A minibinder for the ACT domain of Thermotoga maritima L-threonine ammonia-lyase

The starting design was a helical minibinder of 74 residues, modelled against the ACT domain of L-threonine ammonia-lyase from Thermotoga maritima.

Starting design: SPLLAARRGEPPDQSAATRQDYREFLEEQRERIRAARGNPGLLRRYRRAFRRLVANLLEQYTDPGFVAYLRRLQ

Target: FIETFVMDRPGALKELLGIVAELGANVLSVFHNRSAKEVPIGFAKIELELETVDEKHVEEIERVLIAKGYEVRIVG

The predicted pose of the binder on its target:
């Protein structure tokens, strides 16, 4: 699982999902939540289940998302 | 962390903006599947992931138009 936070605005979710898919991962499930604990006002928590090829692929996705300004946590 | 734990504690965002974001992403995934037609293994993985995501969204959303859209994709 990857946990991240996006701005709660139109297009933010699609942008995140598009980046992940362009990096070669398959999105298996998404949970999008505004009211989760510790979510700042104006943001939403996104929890993604991804299919990736290995741990190195997960690390690459994390690096790219961080470089693009996302706060990212690998859960597991 | 299992999907079940995340589902128990947090309601999904039902907004029209969120539904539109999913529509756009799913249409892009349909194009990705089309582009993979020359690679049977990749096509199978993409189609499986696509169907699983559609099933996941059907469990979370109740808007009739969005549900009808998702069912067309199954």
């Amino acid at each position: 699982f990857i946990e991240t936070f996006v701005m709660d605005r139109p297009g933010a979710l699609k942008e995140l999902l598009g980046i992940v898919a362009e990096l070669g991962a398959n999105v298996l499930s998404v949970f999008h939540n505004r009211s989760a604990k510790e979510v700042p006002i104006g943001f939403a928590k996104i929890e993604l289940e991804l299919e990736t090829v290995d741990e190195k692929h997960v690390e690459e996705i994390e690096r790219v998302l961080i470089a693009k300004g996302y706060e990212v946590r690998i859960v597991g | 962390s299992p999907l079940l734990a995340a589902r128990r504690g947090e309601p999904p965002d039902q907004s029209a903006a969120t539904r539109q974001d999913y529509r756009e992403f799913l249409e892009e995934q349909r194009e990705r599947i089309r582009a993979a037609r020359g690679n049977p293994g990749l096509l199978r993985r993409y189609r499986r992931a696509f169907r699983r995501l559609v099933a996941n969204l059907l469990e979370q959303y109740t808007d009739p138009g969005f549900v009808a859209y998702l069912r067309r994709l199954q």

The binder's second helix lay along a target helix, with Asp21 hydrogen bonding to the backbone at that helix's start. Binder Tyr22 and Phe25 covered a hydrophobic patch that included target Leu13, Leu17, Val27 and Val30. The third helix followed the target strand from Asn26 to Phe31, while the first helix and the loop after it reached target Phe1 and the stretch around Phe31 to Arg34.

All structures and binding effects here were computational predictions, not measurements. Each trial mutated the best design so far, the incumbent, and was compared with it.

1. The predicted effect of A49M was strongly unfavorable for binding. Binder Ala49, on the third helix, had rested against target Asn26, and with methionine there the binder could not be placed reliably. A long side chain may not have fitted so close to the strand.

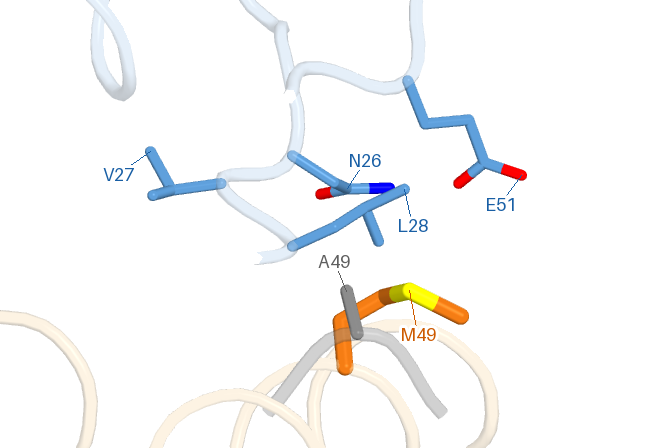
Binder mutation A49M, with the old side chain in gray, the new one in orange, and target Asn26, Val27, Leu28 and Glu51 in blue. Each close-up shows one of several predicted models, with close polar atoms joined by dashes; a bond that most other predictions lack is treated as absent in the text.

2. The binder with F25W+E28Y+Q29L was predicted to be a far weaker hit than the incumbent. On its second helix, Phe25 had covered target Leu17, Gly18, Ala21 and Val27, Glu28 had formed a salt bridge with target Lys14, and Gln29 had grazed target Ala21. No dependable complex emerged. Crowding and the lost charge were both plausible causes, but could not be separated.

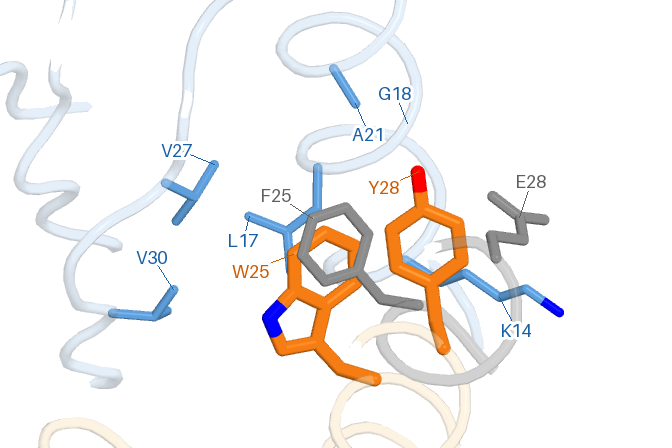
Binder mutations F25W+E28Y beside target Lys14, Leu17, Gly18, Ala21, Val27 and Val30.

3. With R7M+E10L+L53I installed, the design was expected to be a much inferior binder. Binder Arg7 had leaned on target Phe31, and binder Glu10 had hydrogen bonded to target Asn33. Binder Leu53 had lain across target Val27 to Ser29, joined backbone to backbone with Leu28. The variant's placement was uncertain, and no single mutation could be blamed.

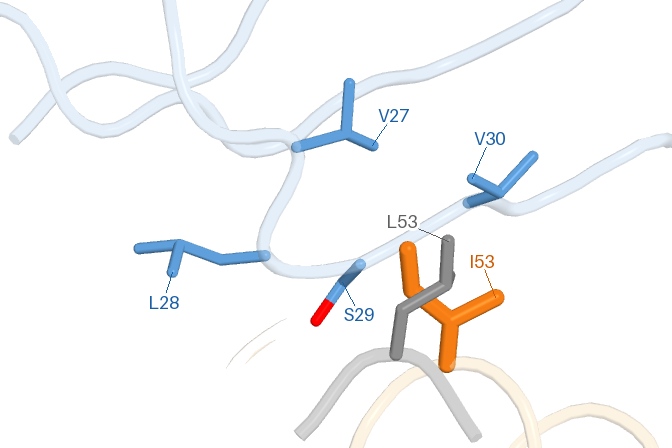
Binder mutation L53I beside target Val27, Leu28, Ser29 and Val30.

4. Y22L was computed to be neutral for binding. On the binder's second helix, tyrosine had reached target Leu13, Leu17 and Val30, whereas the smaller leucine reached only Leu13. Contacts shifted elsewhere too, and gains such as a salt bridge from binder Glu24 to target Lys14 may have offset the losses. The mutation was not kept.

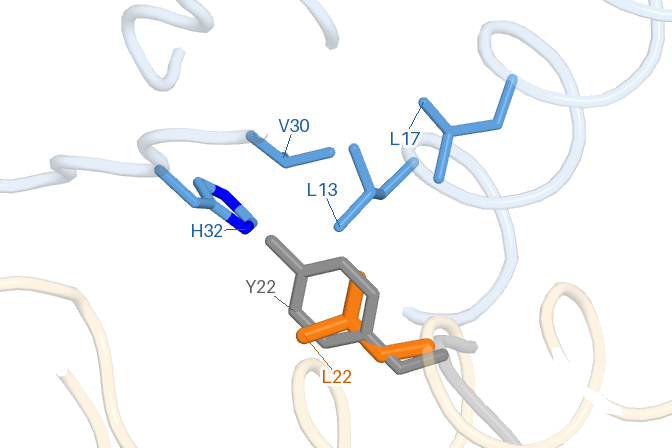
Binder mutation Y22L among target Leu13, Leu17, Val30 and His32.

5. E28K+A49F+Q60A gave a far weaker predicted hit than the incumbent, and no trustworthy binding arrangement. Binder Glu28's charge was reversed next to target Lys14, a ring replaced the methyl facing target Asn26, and binder Gln60 lost the amide that had bonded to the backbone of target Val30. Any of these could have hurt, though added bulk at position 49 echoed the first trial.

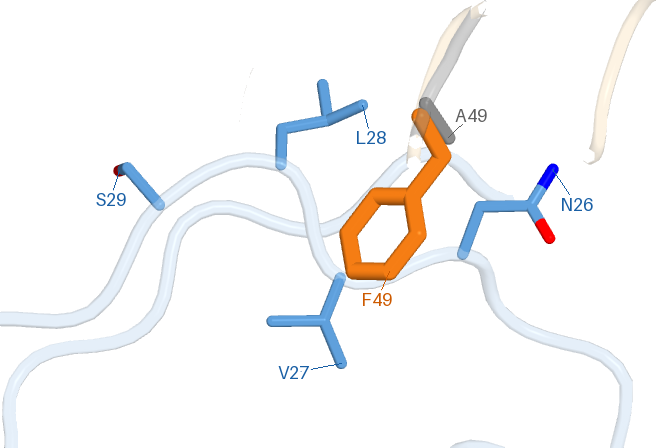
Binder mutation A49F, overlaid on the earlier design's pose, with target Asn26 to Ser29.

6. With F25L installed, the design was modelled as a greatly inferior binder. The phenylalanine had spanned from Leu17, Gly18 and Ala21 on the target's helix to Val27 on its strand, and the leucine variant found no convincing position. Being hydrophobic was apparently not enough, and the ring's reach or flat shape probably mattered.

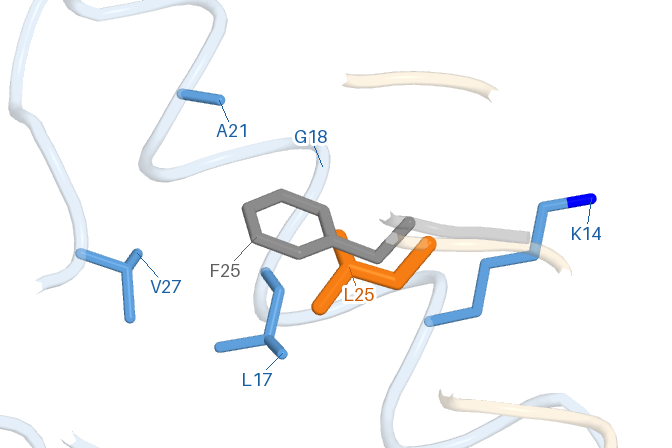
Binder mutation F25L facing target Lys14, Leu17, Gly18, Ala21 and Val27.

7. The predicted effect of Q29E was neutral. Glutamine and glutamate alike only brushed target Ala21 from the binder's second helix, so the new charge presumably had little to interact with. The starting design remained the incumbent.

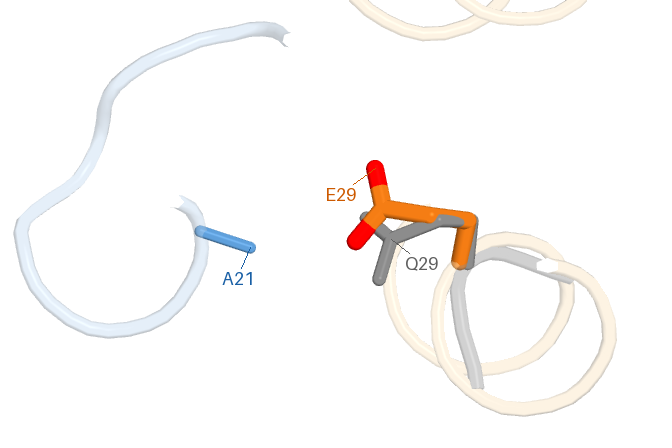
Binder mutation Q29E near target Ala21.

8. The binder with P2A+Q29K+N56D was a much weaker computed hit than the incumbent. Its Pro2 had made no lasting contact and its Gln29 very little, while its Asn56 had touched target Ser29 and hydrogen bonded to the backbone of target Val30. The variant could not be positioned with confidence, so the contacts left the cause open.

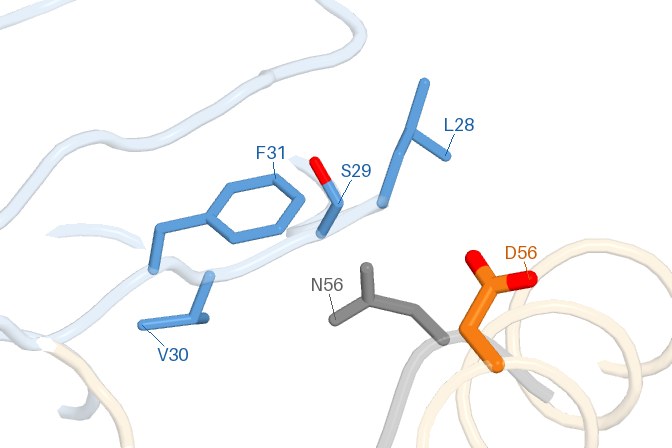
Binder mutation N56D, overlaid on the earlier design's pose, with target Leu28 to Phe31.

9. With P12A+Y46R+N56D installed, the design was predicted to be a superior binder and became the incumbent. In the binder's loop, Ala12 settled against target Phe31, where proline had only skimmed target His32, and binder Asp13 gained a hydrogen bond to that histidine. On the third helix, Arg46 made less contact with target Asn26 than tyrosine had, and Asp56 kept the asparagine's contacts. A few interactions disappeared, including binder Leu53's backbone bond to target Leu28. A freer loop may have helped, but no mutation was isolated. N56D had now appeared in both a losing and a winning combination.

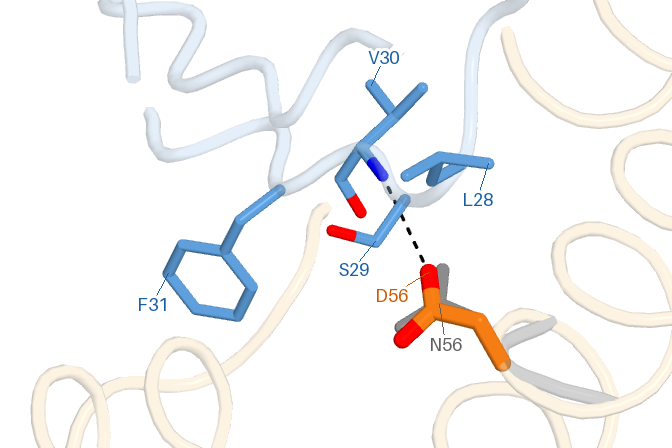
Binder mutation N56D beside target Leu28, Ser29, Val30 and Phe31.

10. Q60M was computed to be strongly unfavorable for binding. Binder Gln60, on the third helix, had hydrogen bonded to the backbone of target Val30. Methionine lay against target Phe31 instead, and binder Ala12 lost its contact with that ring. The strand's exposed backbone probably needed a polar partner that methionine could not replace.

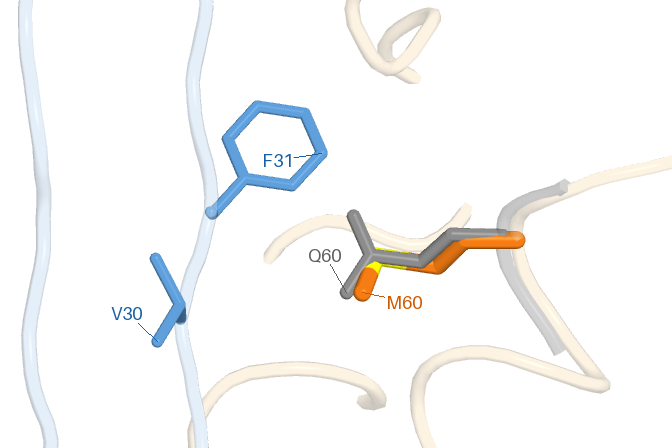
Binder mutation Q60M beside target Val30 and Phe31.

11. A17M+R52E+L53I produced a far weaker predicted hit than the incumbent, with no reliable complex. Binder Ala17 had sat against target Pro10, binder Arg52 had paired with target Glu49, and binder Leu53 had covered the strand. The charge reversal could have repelled Glu49, and isoleucine, which branches near the backbone, could have fitted poorly. Neither effect was separable from the added bulk at position 17.

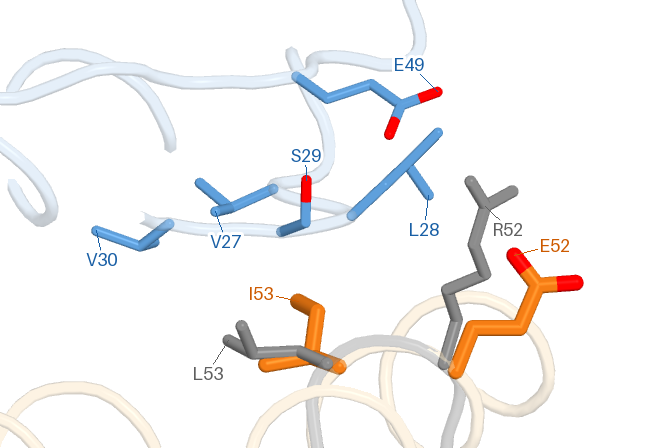
Binder mutations R52E+L53I, overlaid on the earlier design's pose, with target Val27 to Val30 and Glu49.

12. With R48K installed, the design was expected to be an equivalent binder and was not kept. Binder Arg48, on the third helix, had paired with target Glu51 in the starting design but had no persistent contact in the incumbent. Lysine had none either, and it preserved the charge.

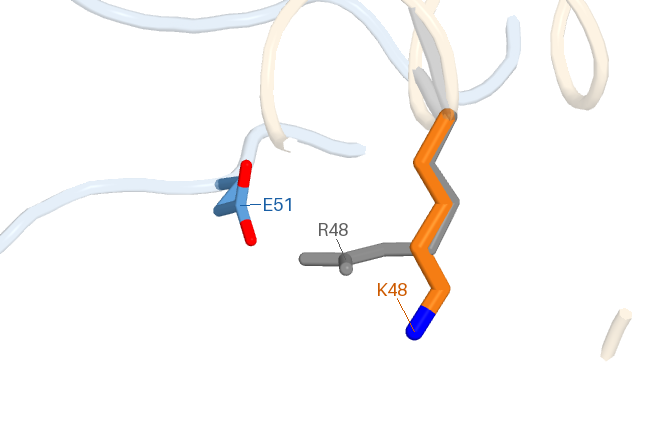
Binder mutation R48K near target Glu51.

13. The modelled effect of E28D was neutral, and the incumbent stayed. The shorter acid gave up the salt bridge to target Lys14, but binder Glu24, a helical turn away, formed one instead. The lysine seemed able to take its partner from either position.

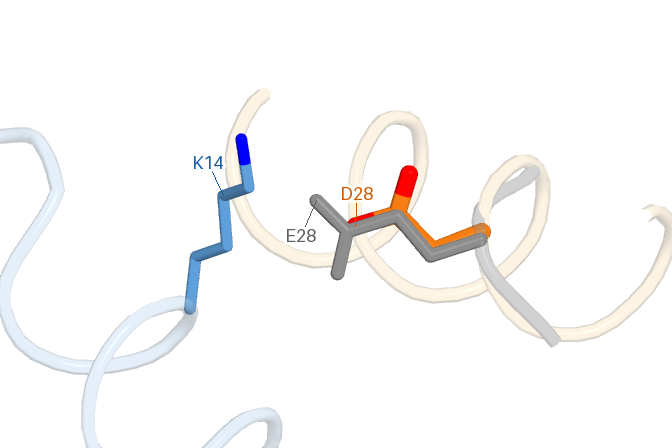
Binder mutation E28D near target Lys14.

14. The binder with P11K was predicted to be a stronger hit and replaced the incumbent. Its loop proline had only lightly touched target Phe31 to Asn33. Lys11 made backbone hydrogen bonds to target Arg34 and Ser35, while at target His32, binder Thr18 regained contact and binder Asp13 lost a hydrogen bond. Because the new bonds used the backbone, the gain may have owed less to lysine's charge than to removing proline, which is rigid and lacks an amide hydrogen.

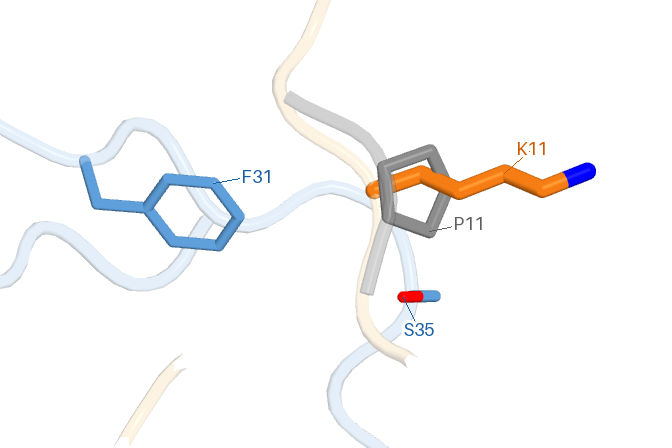
Binder mutation P11K with target Phe31 and Ser35.

15. With E10L+D13Y+Y22L installed, the design was computed to be an inferior binder. Its Glu10 had bonded to target Asn33, and its Asp13 had held target His32 by the backbone and target Arg34 by a salt bridge. Neither replacement kept a steady contact, and binder Lys11 lost its bond to Arg34. Binder Leu22 again reached only target Leu13. Since Y22L alone had been neutral in the starting design, the loop mutations were the likelier cause.

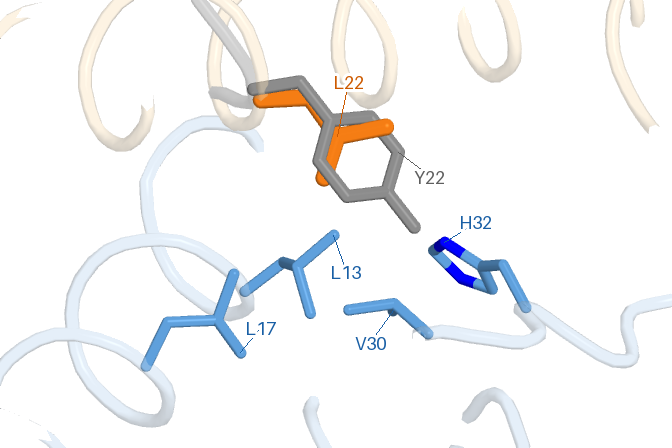
Binder mutation Y22L with target Leu13, Leu17, Val30 and His32.

16. A49M, now made in the current incumbent, was predicted to be strongly unfavorable for binding. Methionine still touched target Asn26, but binder Phe25 lost target Val27, binder Leu3 lost target Glu47, and binder Arg52 lost its salt bridge to target Glu49. These scattered losses suggested that the larger side chain had wedged the surfaces apart.

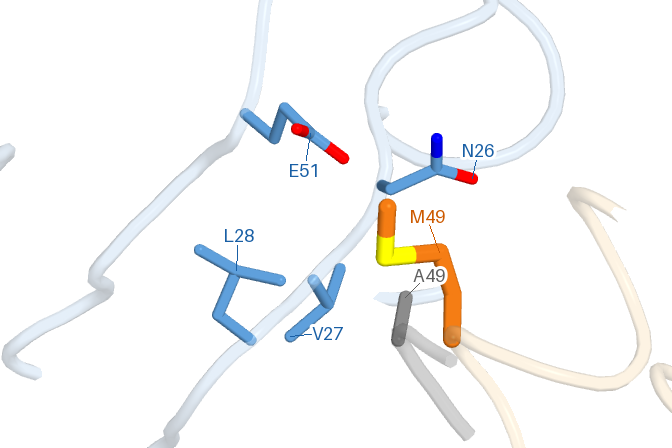
Binder mutation A49M beside target Asn26, Val27, Leu28 and Glu51.

17. A6E+R7A+L53M gave a weaker modelled hit than the incumbent. On the binder's first helix, position 6 stayed out of contact and Ala7 gave up target Phe31. Binder Ala5 picked up that ring, but binder Leu3 lost target Phe1, Ser29 and Glu47. Binder Met53 touched target Val27 and Val30 and made a backbone bond to Leu28, replacing leucine's packing along Val27 to Ser29. A shifted first helix may have been the cost, though the mutations were not separated.

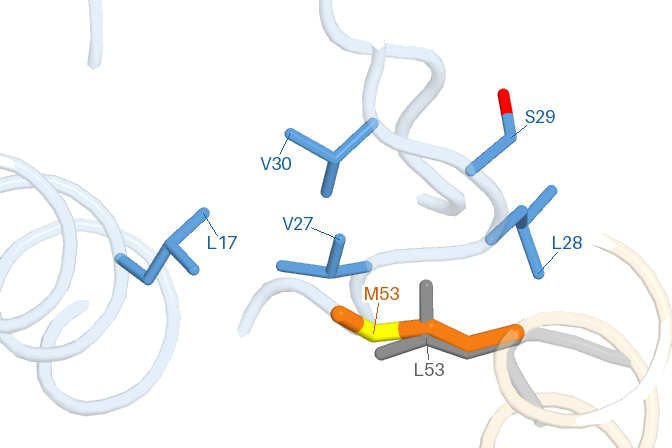
Binder mutation L53M with target Leu17 and Val27 to Val30.

18. With R45K installed, the design was predicted to be an equivalent binder, and the incumbent stayed. From the binder's third helix, both side chains only grazed target Asn26 and Glu51. Exchanging one positive residue for another at the rim apparently changed little.

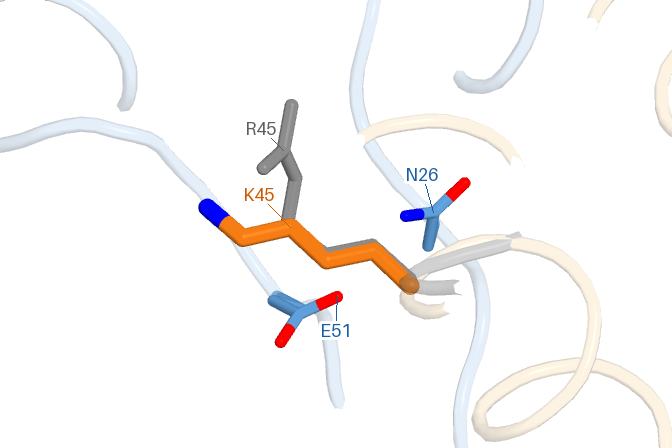
Binder mutation R45K near target Asn26 and Glu51.

19. The computed effect of F25M was strongly unfavorable for binding. Methionine kept target Leu17 but lost the ring's contacts with target Gly18, Ala21 and Val27, and binder Tyr22 also came away from Leu17. As with leucine, a nonaromatic side chain seemed unable to fill this broad patch.

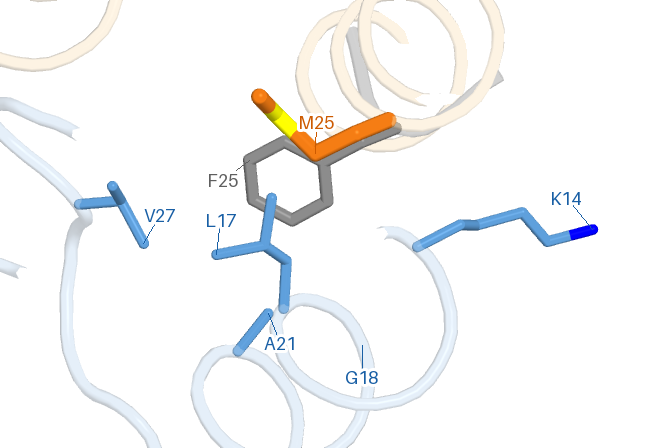
Binder mutation F25M facing target Lys14, Leu17, Gly18, Ala21 and Val27.

The best design overall came from trial 14 and carried P11K+P12A+Y46R+N56D. It was predicted to bind far better than the starting design, and its interface was modelled with confidence.

Final design: SPLLAARRGEKADQSAATRQDYREFLEEQRERIRAARGNPGLLRRRRRAFRRLVADLLEQYTDPGFVAYLRRLQ

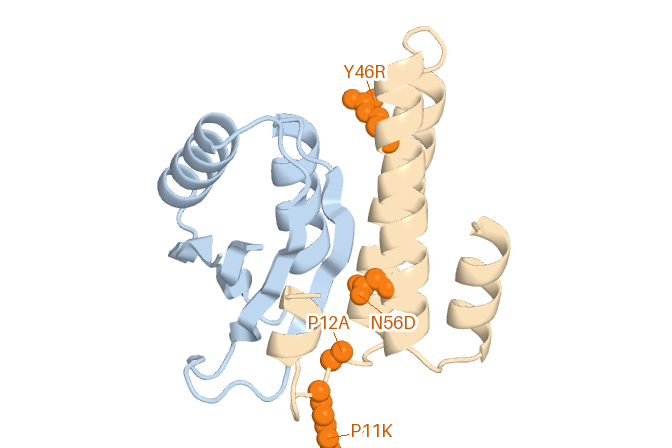
The whole final complex, with the target in pale blue, the binder in pale orange, and side chains that differ from the start as orange spheres.

Against the target's helix, the predictions favored phenylalanine at binder position 25, where both leucine and methionine were costly. Beside it, position 22 accepted tyrosine or leucine, and either acid served at position 28 near target Lys14. Binder Asp21 bonded to the start of that helix, although its importance was never tested.

Along the target's strand, they favored a small alanine at binder position 49 and a hydrogen-bonding glutamine at 60. Binder Arg52, Leu53 and Asp56 supplied a salt bridge, hydrophobic cover and a bond to the target backbone, but were changed only in combinations. In the binder's loop, the predictions favored a backbone free to bond with the target, with Lys11 and, less certainly, Ala12 in place of prolines. Combined mutations also suggested keeping binder Arg7, Glu10 and Asp13.

The changes to avoid, as predicted, were adding bulk at position 49, removing the ring at 25, and trading polar contacts with the target's strand and following loop for hydrophobic ones. Conservative swaps at peripheral binder positions 29, 45 and 48 made little predicted difference.